# Editing a minibinder against an HNH endonuclease motif protein

The target is an HNH endonuclease signature motif containing protein from Mycobacteriales, possibly just one domain of it.

Target sequence: MVGAVNEKECRRIVIERSEGYCERCGNGSMAVTMDHRKPRSQLGKWEPANISALCGHGTIGCHSWKEHNPRDAAELGFRVWSYQDPREVPVFRRGVWVVLDNEGGFTLA

Starting binder: MKSNEEKVLELYRKMAKLAGEGNEFADLIEENLELFSDPILALKWFINVVKQGAIELKKSVKDKEKFDELAEEANKHLEELAEEVIKKEKEKQ

All structures and effects described here are a model's predictions, plausible but untested by experiment.

## Round 1

The starting binder is our first reference. What does E31→P do in its second helix?

Prediction: The edit is harmful. Neither residue holds a steady target contact, but binder L28 loses target A31 and V32, and binder F25 loses target H57. Proline probably distorts the helix that presents them.

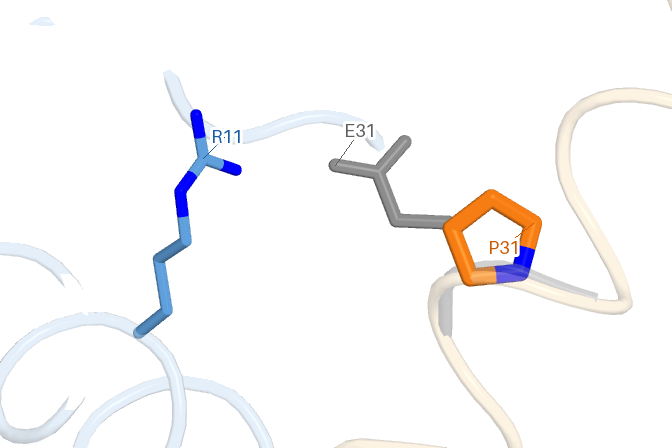
E31→P near target R11, with the old side chain gray, the new one orange and target residues blue. Only one of the repeated predictions is pictured each time, with dashes for its possible hydrogen bonds; the discussion ignores those that don't recur across predictions.

## Round 2

Can phenylalanine replace tryptophan in the third helix, with W45→F?

Prediction: Binding becomes far less likely, and the model finds no convincing complex. W45 lies against target G20, Y21 and A31 and hydrogen-bonds to the G20 backbone. Phenylalanine is smaller and lacks a side-chain donor, which may explain the loss.

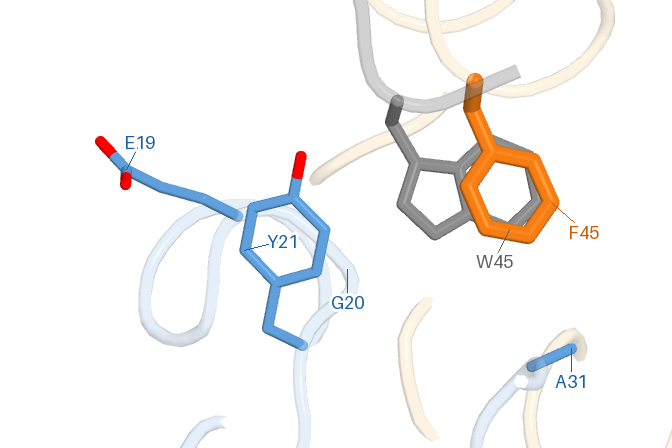
W45→F, overlaid on the earlier pose, with target E19, G20, Y21 and A31.

## Round 3

What about a flexible, charged side chain there, W45→R?

Prediction: This edit is helpful. Arginine keeps the G20 hydrogen bond and adds bonds to the backbone of target G28 and M30, while binder N48 switches its bond from target G28 to Y21. Arginine's reach and multiple donors seem to suit these loop carbonyls. This design becomes the reference.

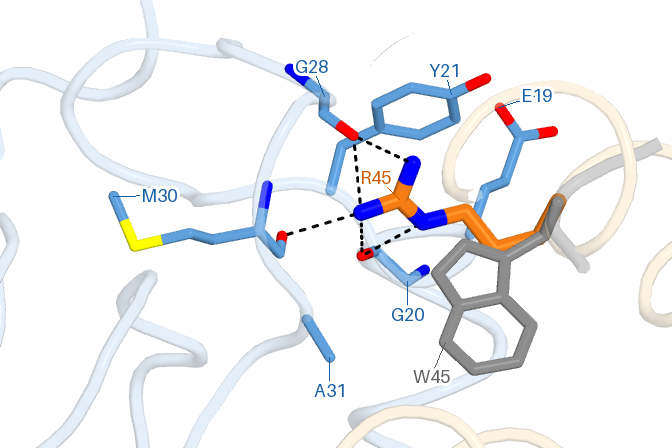
W45→R with target G20, Y21, G28 and M30.

## Round 4

How does the second helix take I29→K?

Prediction: The design is much less likely to bind, with no reliable placement on the target. I29 only grazes target A31, so lost contact explains little. A charge here may disturb the binder's own hydrophobic packing.

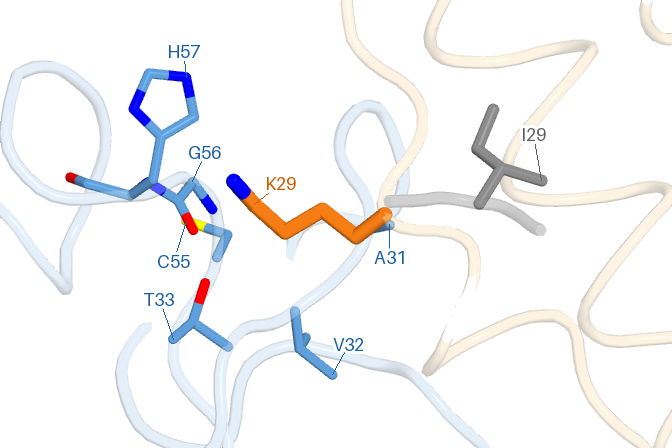
I29→K, overlaid on the earlier pose, near target A31, V32 and T33.

## Round 5

Can histidine do arginine's job, in R45→H?

Prediction: The swap is very harmful. Histidine still touches target G20, but the hydrogen bonds to the G20, G28 and M30 backbone disappear. It can donate a hydrogen bond, yet is probably too short to bridge these loops.

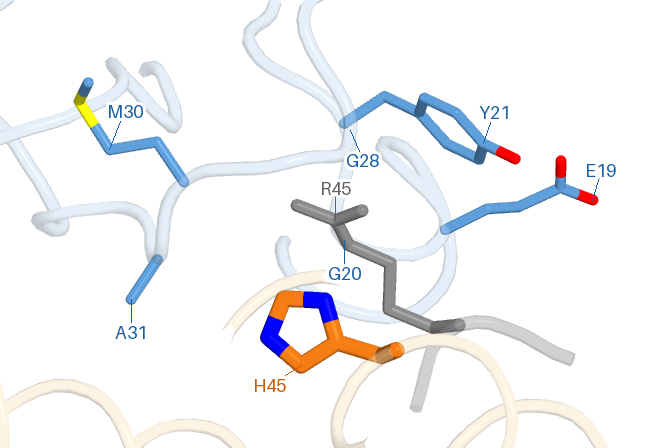
R45→H with target G20, Y21, G28 and M30.

## Round 6

Target E16 lies beside binder D38. What follows from reversing the charge with D38→K?

Prediction: Binding is far less likely, and no dependable complex emerges. D38 bonds to E16 through its backbone, which lysine also has, so the contacts do not explain this. Aspartate may help shape the binder's loop.

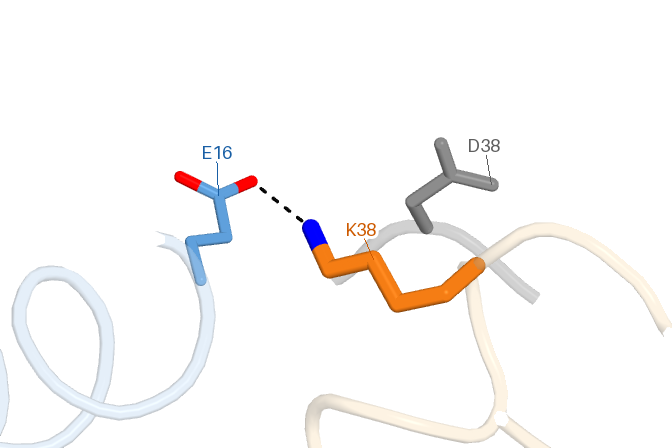
D38→K beside target E16.

## Round 7

Does Y12→S, in the first helix, matter?

Prediction: It does great harm, leaving the binder's position uncertain. Y12 only brushes target S29. Its ring may instead support the helical bundle, where serine would leave a gap.

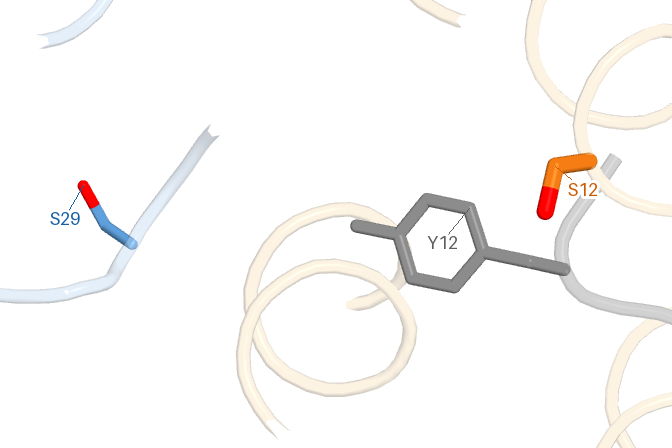
Y12→S near target S29.

## Round 8

What happens with L41→E in the third helix?

Prediction: The chance of binding falls sharply, and the model cannot settle on a complex. L41 makes only glancing contact with target E19, but a glutamate here would plausibly repel that acidic residue.

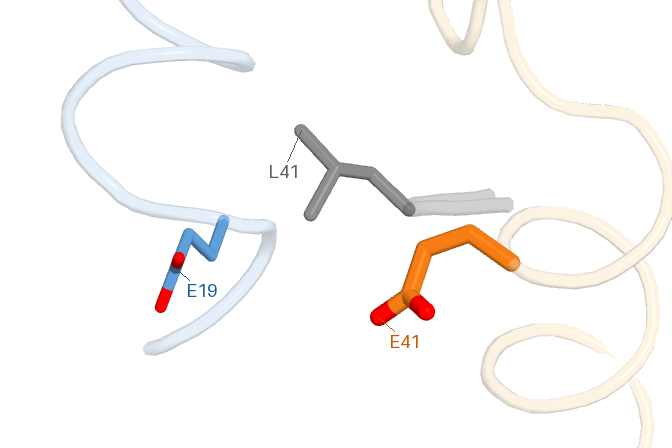
L41→E beside target E19.

## Round 9

Is there room for one more methylene, with N32→Q?

Prediction: The edit is strongly harmful, and no credible binding arrangement remains. Binder N32 rests against target I15 and hydrogen-bonds to the backbone of V32, in a target strand. Glutamine keeps the amide but probably overshoots that position.

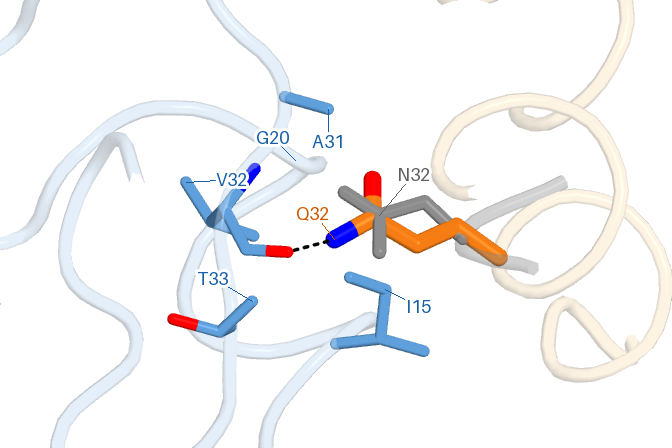
N32→Q with target I15, A31 and V32.

## Round 10

How does an aromatic residue fare in the binder's loop, with D38→Y?

Prediction: This variant is far less likely to bind and has no trustworthy placement. Tyrosine, like lysine, could in principle keep the backbone bond to target E16, so suspicion again falls on the loss of aspartate's side chain.

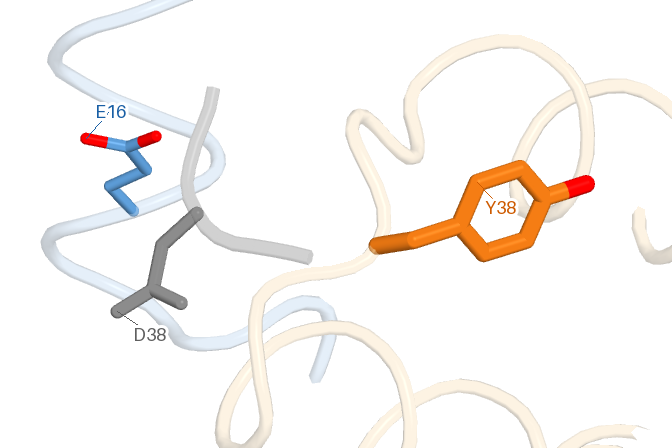
D38→Y, overlaid on the earlier pose, beside target E16.

## Round 11

What comes of trading an amide for a ring, N48→F?

Prediction: Binding becomes less likely. N48 touches and hydrogen-bonds to target Y21, whereas phenylalanine lies against G28 and S29. Binder S37 also loses its backbone bond to target E16. The new contacts apparently do not repay the polar ones lost.

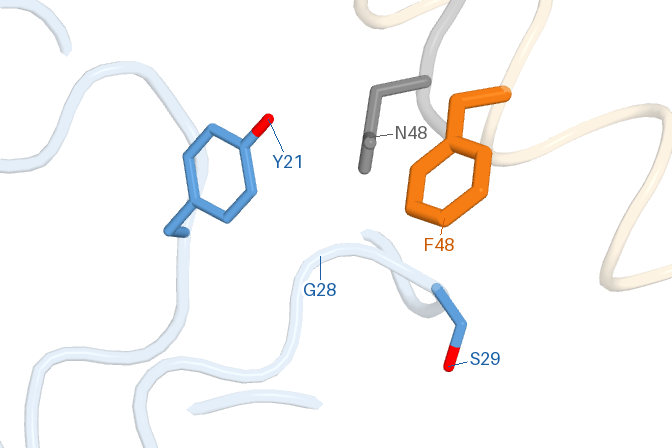
N48→F with target Y21, G28 and S29.

## Round 12

Would a small hydrophobic residue serve in the second helix, as in N32→V?

Prediction: The model finds this very harmful and offers no firm complex. Valine might still meet target I15, but its side chain cannot bond to the V32 backbone. Taken with glutamine, this suggests that both length and polarity matter.

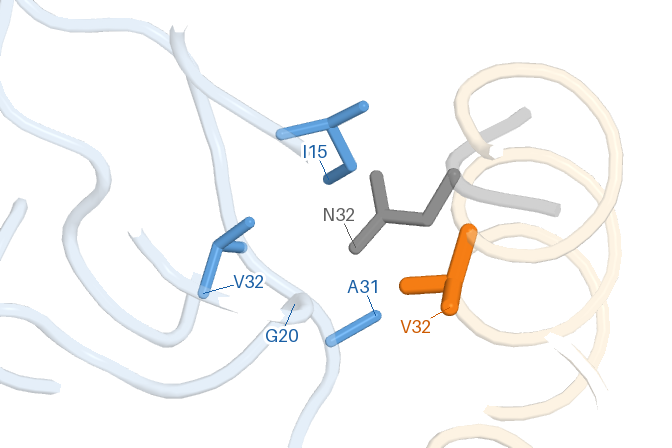
N32→V, overlaid on the earlier pose, with target I15, A31 and V32.

## Round 13

What does F36→N change in the binder's loop?

Prediction: It makes binding much less likely, with no well-defined complex. F36 covers target I15 and E19. A small polar amide probably cannot shield the isoleucine as the ring does.

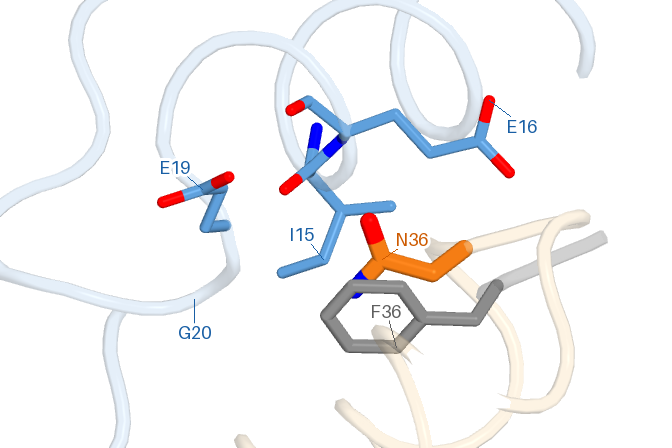
F36→N, overlaid on the earlier pose, with target I15, E16 and E19.

## Round 14

Suppose the side chain facing target E19 grows, with L41→Y?

Prediction: The effect is severely harmful. Tyrosine gains a hydrogen bond to the E19 backbone, but binder R45 loses its bond to target M30, and binder N32 leaves target I15. The ring's bulk seems to shift more valuable contacts.

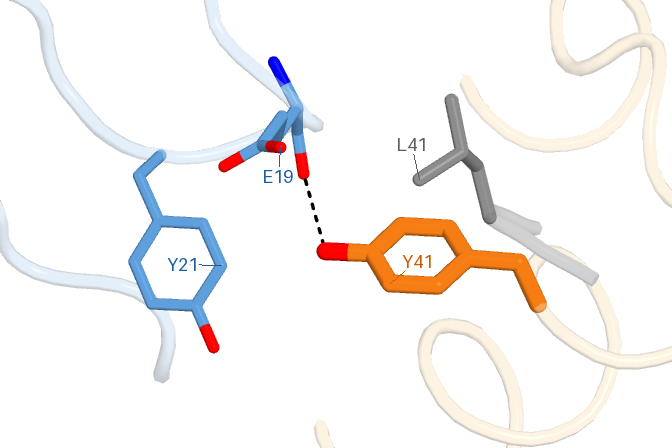
L41→Y with target E19 and Y21.

## Round 15

And a ring without a hydroxyl in the loop, D38→F?

Prediction: Binding is again far less likely, and the docking is unresolved. The backbone bond to target E16 does not explain why. Every replacement tried is larger and uncharged or positive, so aspartate's size, charge or loop-shaping role could each matter.

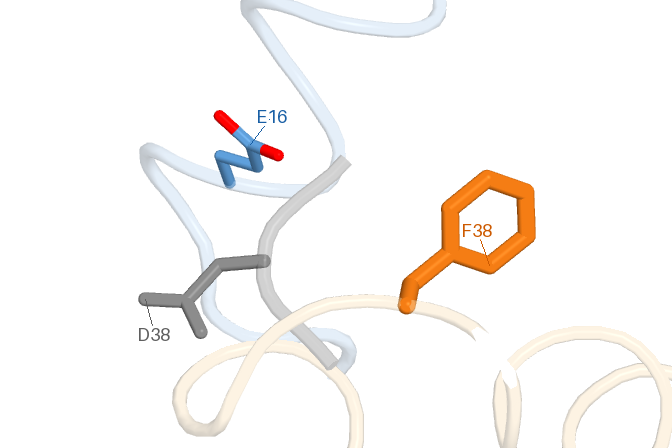
D38→F, overlaid on the earlier pose, beside target E16.

## Round 16

What does F67→A do, over in the fourth helix?

Prediction: It proves highly harmful, and the model loses any clear binding mode. F67 has no steady target contact, so the cause is presumably indirect, perhaps a cavity in the binder's core.

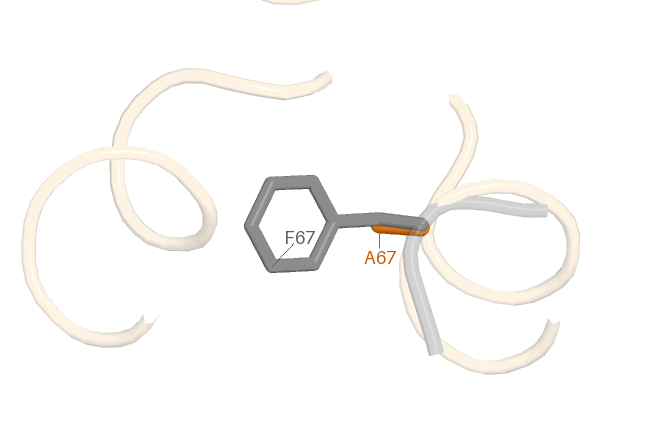
F67→A, overlaid on the earlier pose, with no target residue close enough to draw.

## Round 17

What if an interface ring becomes an amide, with F25→N?

Prediction: The design is more likely to bind. F25 leans on target M30 and I60. Asparagine gives up I60, keeps M30 and hydrogen-bonds to the backbone of S29 and A31, apparently satisfying exposed polar groups in that loop. Binder S37 also gains contact with target R12. This is the new reference.

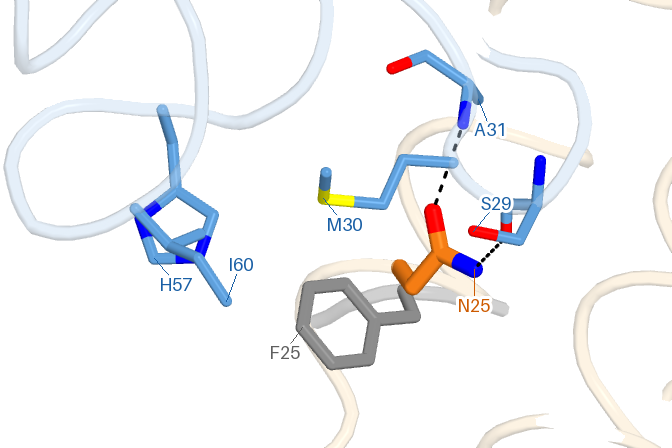
F25→N with target S29, M30, A31 and I60.

## Round 18

What does trimming a side chain do, with L41→A?

Prediction: The edit is harmless, though no gain. In this reference L41 touches target E16 and E19; alanine touches neither steadily, and binder D38 loses its backbone bond to E16. These contacts seem dispensable, so glutamate and tyrosine probably hurt through what they add. The reference keeps L41.

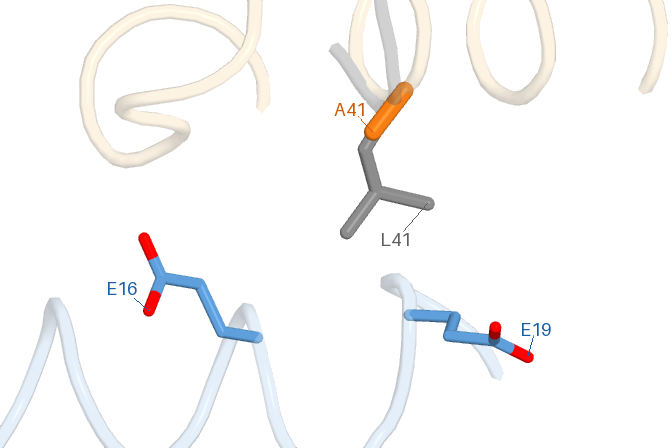
L41→A with target E16 and E19.

## What this target wants

The best design carries F25→N/W45→R. By the model, it is far more likely to bind than the start, and its interface is confidently placed.

Final binder: MKSNEEKVLELYRKMAKLAGEGNENADLIEENLELFSDPILALKRFINVVKQGAIELKKSVKDKEKFDELAEEANKHLEELAEEVIKKEKEKQ

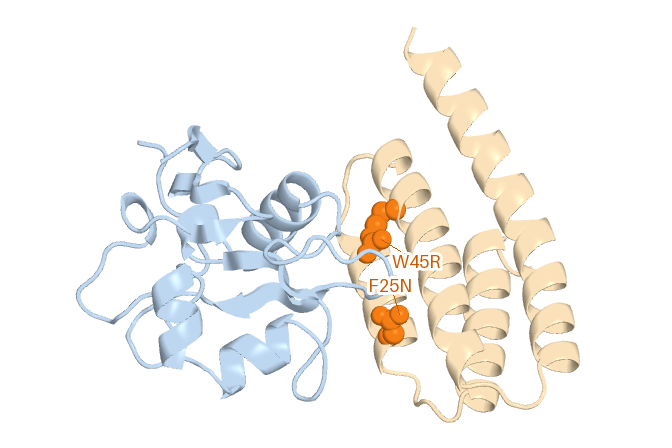
The final complex, with the target pale blue, the binder pale orange and the changed side chains as orange spheres.

The predictions favor polar side chains that fit the target's exposed backbone. Binder position 45 favors arginine's long reach to G20, G28 and M30. Asparagine suits position 25, facing target S29 and A31; position 32, facing target V32; and position 48, facing the Y21 side chain.

Hydrophobic cover is favored over target I15, supplied by binder F36 alongside L35. Binder S37 bonds to target E16, though it was never varied, and neighboring D38 is best kept. Position 41 accepts leucine or alanine.

The predictions argue against glutamate or tyrosine at binder position 41, phenylalanine or histidine at 45, and proline within the second helix. They also favor keeping binder Y12, I29 and F67, which have little or no target contact but probably support the fold that presents the interface.